# A nanobody against a bacterial DUF1825 domain-containing protein

Target sequence: MAFFESEIVQEEARSLFSDYQNLMKLGGDYGKFDREGKKMFIGKMESLMERYKVFMKRFELSEDFQAKMTVEQLKTQLGQFGMTPDQMFEQMNLTLDRMKSQLDDS

Starting nanobody, numbered sequentially along the chain: QWQLVESGGGLVQAGGSLRLSCTASGFTVSEAPMGWYRQTAGNEREWVAFIPIGGKLNYADSVKGRFTISRDNAKNTVYLQMNSLKPEDTAVYYCAAFDILNNFSKHWGQGTPVTVSS

Structure prediction before any mutation:
Amino acid sequence: MAFFESEIVQEEARSLFSDYQNLMKLGGDYGKFDREGKKMFIGKMESLMERYKVFMKRFELSEDFQAKMTVEQLKTQLGQFGMTPDQMFEQMNLTLDRMKSQLDDS
Amino acid sequence: QWQLVESGGGLVQAGGSLRLSCTASGFTVSEAPMGWYRQTAGNEREWVAFIPIGGKLNYADSVKGRFTISRDNAKNTVYLQMNSLKPEDTAVYYCAAFDILNNFSKHWGQGTPVTVSS
Repeated sequence: MAFFESEIVQEEARSLFSDYQNLMKLGGDYGKFDREGKKMFIGKMESLMERYKVFMKRFELSEDFQAKMTVEQLKTQLGQFGMTPDQMFEQMNLTLDRMKSQLDDS
Repeated sequence: QWQLVESGGGLVQAGGSLRLSCTASGFTVSEAPMGWYRQTAGNEREWVAFIPIGGKLNYADSVKGRFTISRDNAKNTVYLQMNSLKPEDTAVYYCAAFDILNNFSKHWGQGTPVTVSS
């Protein structure tokens, strides 16, 4: 169980990081997307935020030492910006909600 | 393009107060997380205060109870009210805005110097 959990942690972290990087490359061009492209981008960001939320909660509660160290490393890096992980998630969710509202009004 | 202009710095006696202003252009201050940082000579920039789009304000322990960050949407401006100033608060103060969809990249102002004399 510990071996699979450690492997699963590393694979999910790698997948989240890759998906995040790909979406951030597109985010600067959001205004140029058509309506369907905007819907797709928002949906992918919402999915990523939910995956990250589940990832962080699962591994904060884990007895696996490697999972705990990974979570603590991420918390430390975000803290250097004056933002907690919860605040980062809240800021992204508020942004996505505004984008959805703007898209529905058009 | 996002621009930030700080103002309100100057010389003040210990125990005094100052209000710093950060006026934004190219974006709306209510739609970006923003913060204040400060820097003394020979040191890295130190986070001071954070104002999110919504939710809880955050402060560094060294300024809690003395500094207040706030937002005036009509003027597109973020403020740092600094009370009970100490000589240790002497620094160049920088405003920053976080561009969430551009990998949370920070946009900085030029800074406003604050000197607190004893």

All structures and binding effects described here are computed, not measured.

## The hydrophobic patch and its edges

What follows from I53L+F104Y, when the binder's I53 in CDR2 touches target Q91 and L94, and its F104 in CDR3 meets target M83, M88 and M92?

The variant is predicted to bind more weakly than the start. The model cannot place it reliably. A hydroxyl may suit the methionines poorly, but either substitution could be responsible.

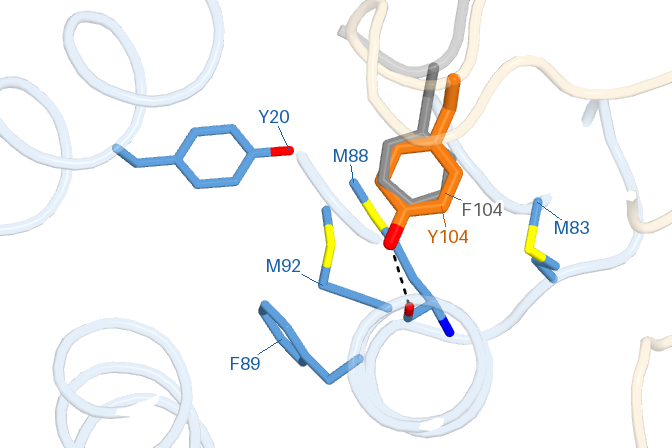
F104Y near target M83, M88 and M92, with the old side chain gray, the new one orange and target residues blue. The close-ups each come from a single predicted structure, whose polar contacts are dashed; the text counts only contacts that most of the models share.

How does E31D+F50K fare, given that E31 in CDR1 forms a salt bridge with target R98 and F50 in CDR2 rests on target M83?

It is far less likely to bind, by the model. No dependable pose emerges. The shorter acid may reach the arginine poorly, or the lysine may bury a charge.

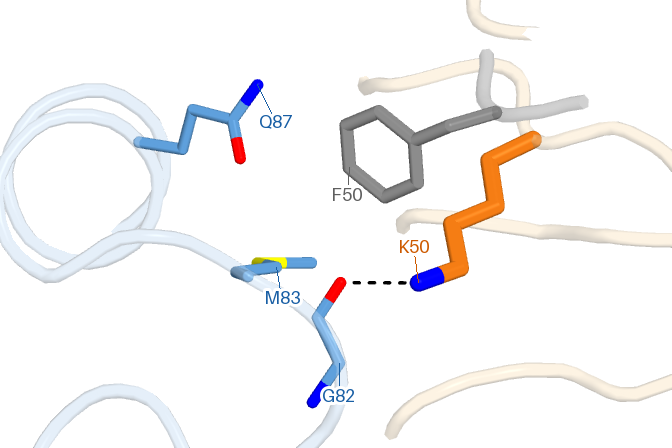
F50K beside target G82, M83 and Q87.

In CDR3, I100 touches target Q91 and M92, and K106 lies against target F81. What does I100L+K106L do?

The modelled interaction gets stronger, and this becomes the running best. Both leucines keep the old partners, while binder Y37 gains packing against target F81, and binder L101 against target M92 and T95. A better shape at 100 or an uncharged neighbor for the aromatic ring could explain the gain.

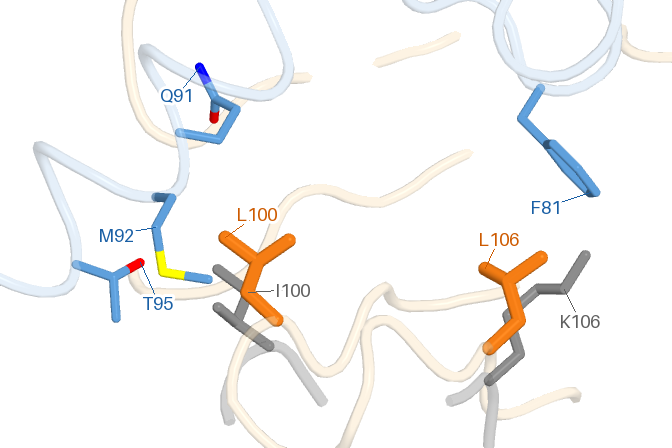
I100L+K106L with target F81, Q91, M92 and T95.

## CDR3 and CDR2 along the target helices

N103 in CDR3 leans on target Y20 and hydrogen-bonds to it. What happens with N103P?

This variant falls far behind the running best in the prediction. Its placement is uncertain, but proline lacks the polar side chain and may distort the loop.

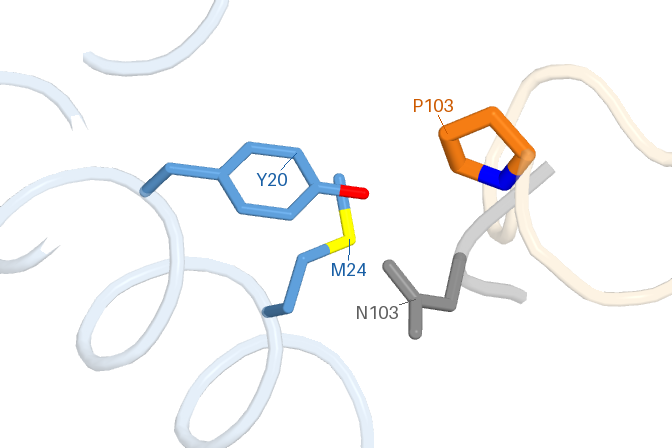
N103P, laid onto the earlier design's pose, near target Y20 and M24.

What about I53T+N103D, which alters the binder residues facing target Q91 and L94 and target Y20, respectively?

The pair is predicted to be damaging. T53 adds a hydrogen bond to Q91 but leaves L94, while D103 loses the bond to Y20 and only grazes it. Either loss may outweigh the new bond.

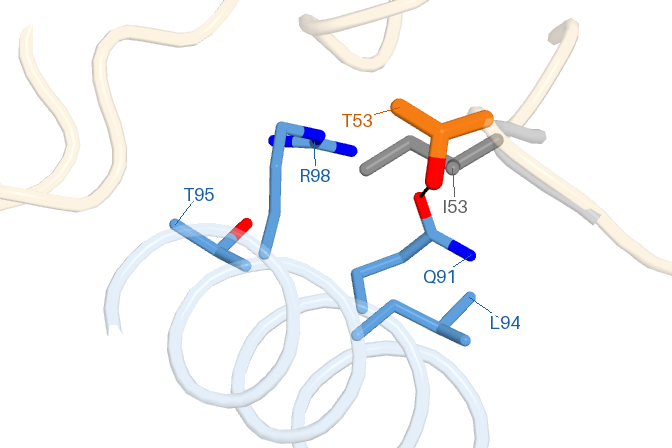
I53T beside target Q91, L94 and T95.

Binder P52 in CDR2 just brushes target Q91, and F104 now contacts target Y20, M88 and M92. How does P52L+F104L compare?

It is predicted to be tolerated, with no clear gain, and is not carried forward. L52 reaches target M83, Q87 and Q91, L104 retains only M88, and framework contacts shift toward target G79 and Q80. Gains in one loop may offset losses in the other.

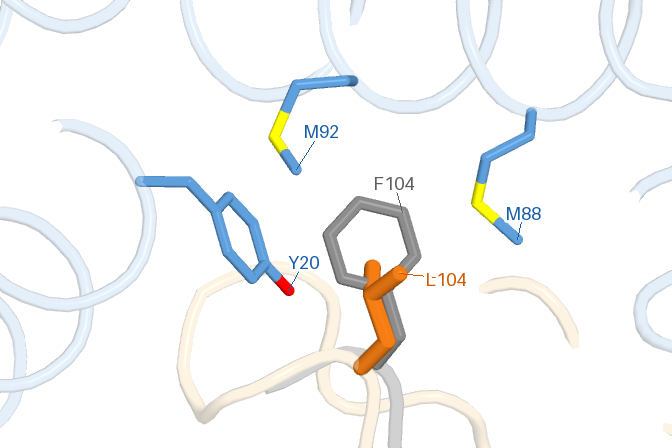
F104L with target Y20, M88 and M92.

## CDR1 and the contact with target F81

What comes of A32Y+L106M, where A32 in CDR1 has no steady target contact and binder L106 touches target F81?

The variant is predicted to bind more tightly and becomes the running best. Y32 also lacks a steady partner and M106 still touches F81, so the contacts do not explain the gain.

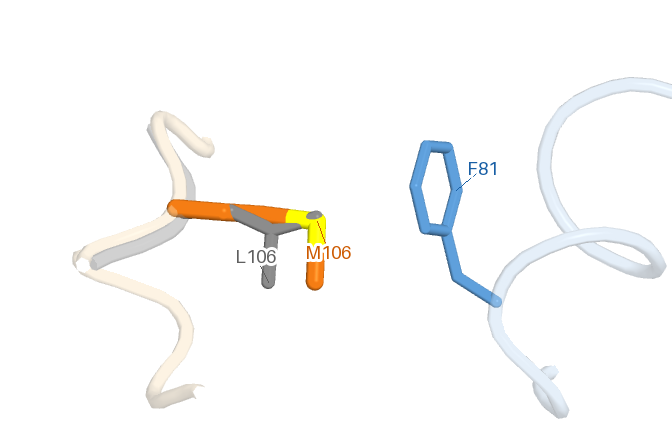
L106M against target F81.

Binder E31 holds target R98 through packing, a backbone hydrogen bond and a salt bridge. What is the effect of E31N?

Predicted binding is about the same, and E31 stays. N31 lies against R98 and hydrogen-bonds to it, suggesting that a neutral polar contact can replace the charge pair.

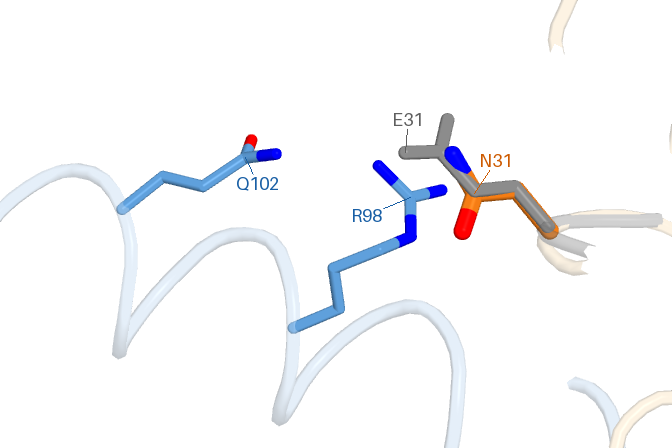
E31N near target R98 and Q102.

## Around target Q91, L94 and Y20

Binder I53 nestles against target Q91 and L94, with its backbone bonded to Q91. How does I53H fare?

The modelled interaction gets much weaker. H53 keeps the backbone bond and L94 but stops packing against Q91, and binder Y37 and N103 lose packing elsewhere. A flat, polar ring probably fits less well than a compact, branched side chain.

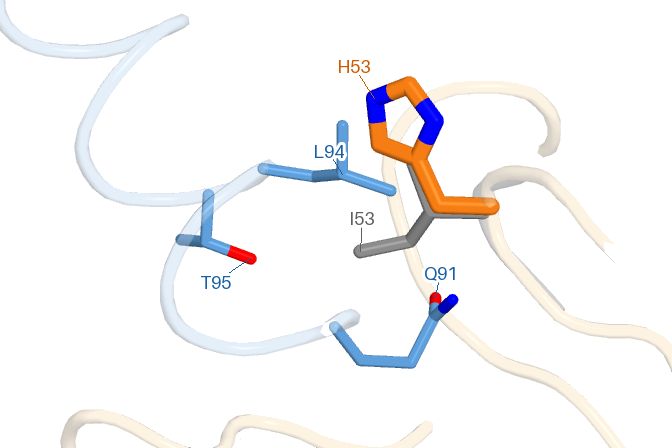
I53H with target Q91, L94 and T95.

What does N103V do at the binder's hydrogen-bonded contact with target Y20?

By the model, binding becomes far less likely. V103 loses Y20 and scarcely reaches target M24, while binder F104 loses target M92. Valine's inability to form the side-chain hydrogen bond is a likely cause.

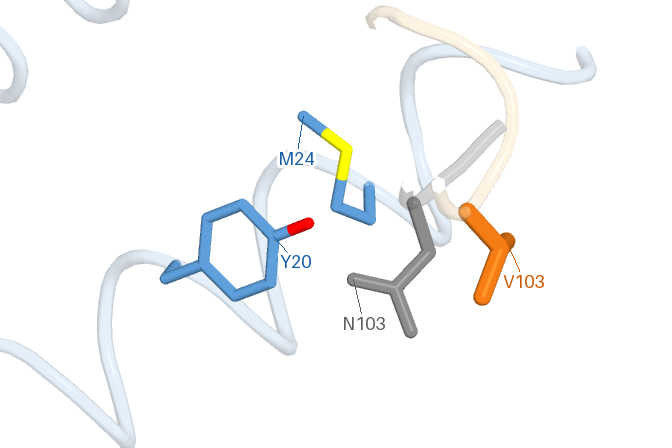
N103V near target Y20 and M24.

In CDR3, L101 rests on target M92 and M99, and N103 bonds to target Y20. What follows from L101K+N103L?

The pair is predicted to be severely damaging. K101 keeps M99 and bonds to Y20 through its backbone, while L103 touches target Y20, M88 and M92 without a hydrogen bond. Binder F104 loses both those methionines, and binder K56 loses its backbone bond to target Q87. The new contacts may come from an unfavorable rearrangement of CDR3.

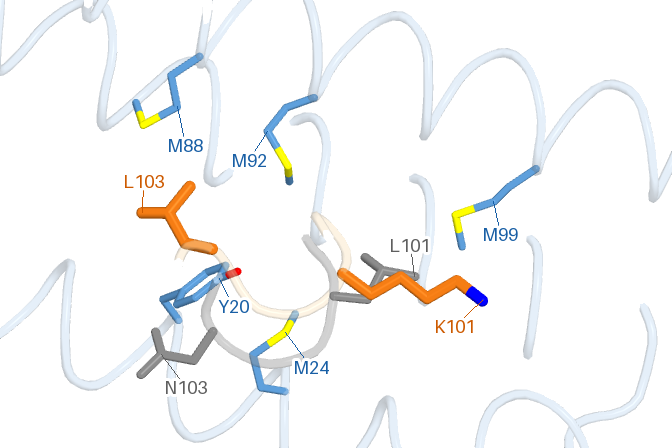
L101K+N103L among target Y20, M88, M92 and M99.

How does I53N compare with the isoleucine that lies against target Q91 and L94?

It comes out far behind in the prediction. There is no reliable structure to inspect, but a polar amide is probably a poor partner for L94.

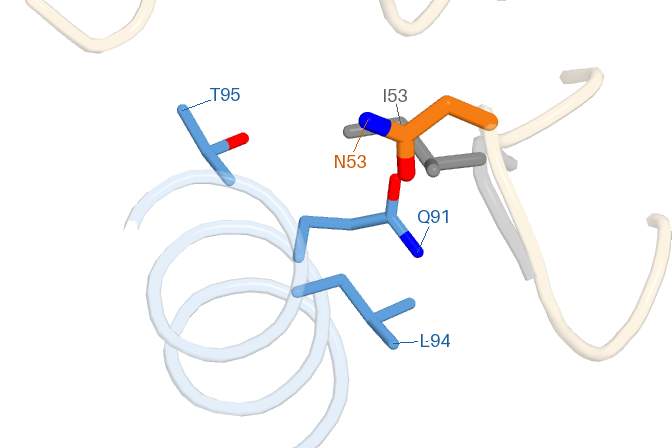
I53N beside target Q91, L94 and T95.

What happens with N103L+M106F, which replaces binder residues touching target Y20 and F81, respectively?

The variant is predicted to bind much more weakly. Both new side chains meet those partners, but the hydrogen bond to Y20 disappears, as do binder K56's bond to target Q87 and F104's contact with target M92. This fits a need for polarity at 103, although F106 may contribute.

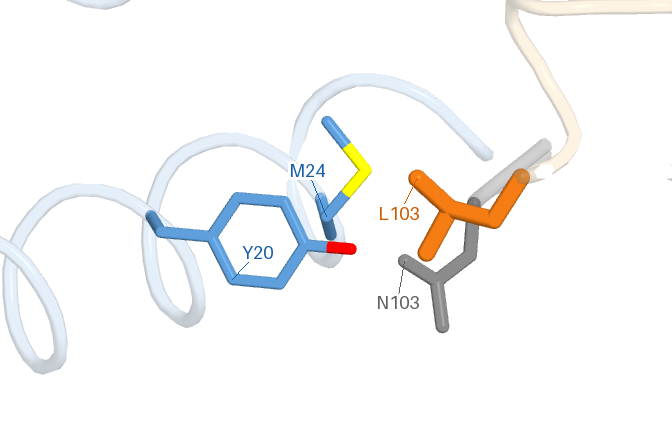
N103L with target Y20 and M24.

## Target F81, G82, M83 and the adjoining helix

In CDR2, F50 covers target G82 and M83, while N58 hydrogen-bonds to the G82 backbone and to target Q87. What does F50M+N58P do?

The modelled interaction weakens sharply. M50 keeps both partners, but P58 makes neither bond. Binder K56 also loses Q87, and binder F98 loses target F81. Disruption of the polar network is a plausible cause, though the substitutions are not tested separately.

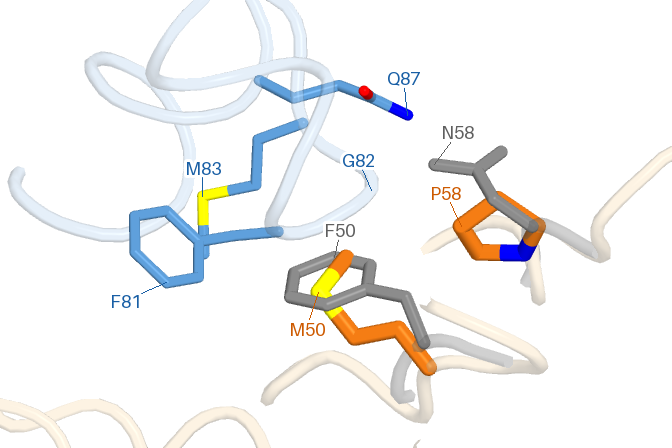
F50M+N58P near target F81, G82, M83 and Q87.

Binder P52 skims target Q91, and F98 in CDR3 sits against target F81 and M83. How does P52N+F98R fare?

The model makes it far less likely to bind. No trustworthy pose results. Arginine may put a charge into a nonpolar patch, and removing proline may loosen CDR2.

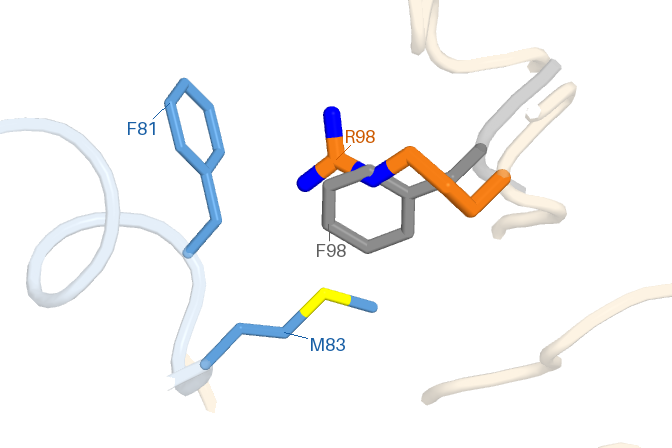
F98R beside target F81 and M83.

What comes of N58E+L100I, when binder N58 bonds to target G82 and Q87, and L100 touches target Q91 and M92?

It comes out behind in the prediction. I100 keeps the same partners, whereas E58 bonds only to Q87, and binder K56 loses its own bond there. The thinner network may be responsible, though the shape at 100 could also matter.

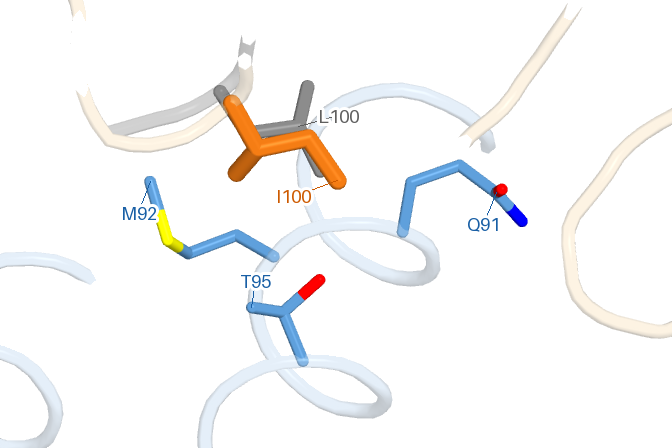
L100I with target Q91, M92 and T95.

What does F98I do where the binder's ring meets target F81 and M83?

It is predicted to be advantageous and becomes the running best. I98 keeps only F81, which binder F104 now touches too. Binder Y37 loses its contacts with F81, and N103 stops packing against target Y20 but keeps its hydrogen bond. The smaller nonpolar side chain may let CDR3 settle better around F81.

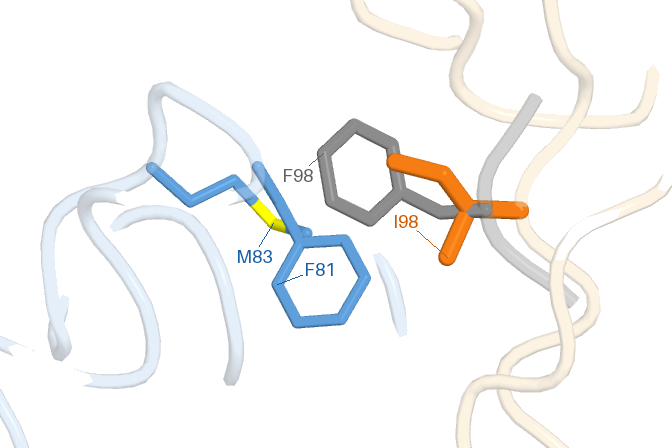
F98I against target F81 and M83.

## The whole interface

The overall best carries A32Y+F98I+I100L+K106M. It comes out far ahead of the start in the prediction, with moderate confidence in the modelled interface.

Its sequence: QWQLVESGGGLVQAGGSLRLSCTASGFTVSEYPMGWYRQTAGNEREWVAFIPIGGKLNYADSVKGRFTISRDNAKNTVYLQMNSLKPEDTAVYYCAAIDLLNNFSMHWGQGTPVTVSS

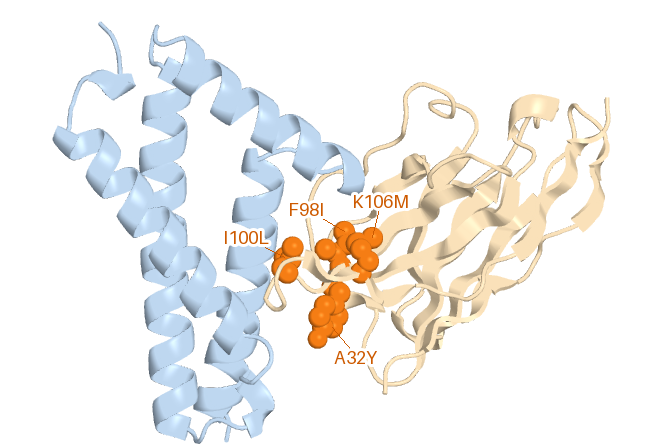
The final complex, with the target pale blue, the binder pale orange and side chains that differ from the start as orange spheres.

The predictions favor a largely nonpolar CDR3: I98, F104 and M106 around target F81, L100 against target Q91 and M92, and L101 along the helix from M92 to M99. Of the retained substitutions, only F98I shows its benefit alone, and Y32 has no evident contact role.

They also favor isoleucine at binder 53 beside target L94, and asparagines at 58 and 103 for hydrogen bonds to target G82, Q87 and Y20. Binder position 31 accepts either glutamate or asparagine opposite target R98.

The model disfavors histidine or asparagine at binder 53 and nonpolar replacements at 103. On the less certain evidence of paired substitutions, it also argues against replacing N58 or placing a positive charge at 50 or 98.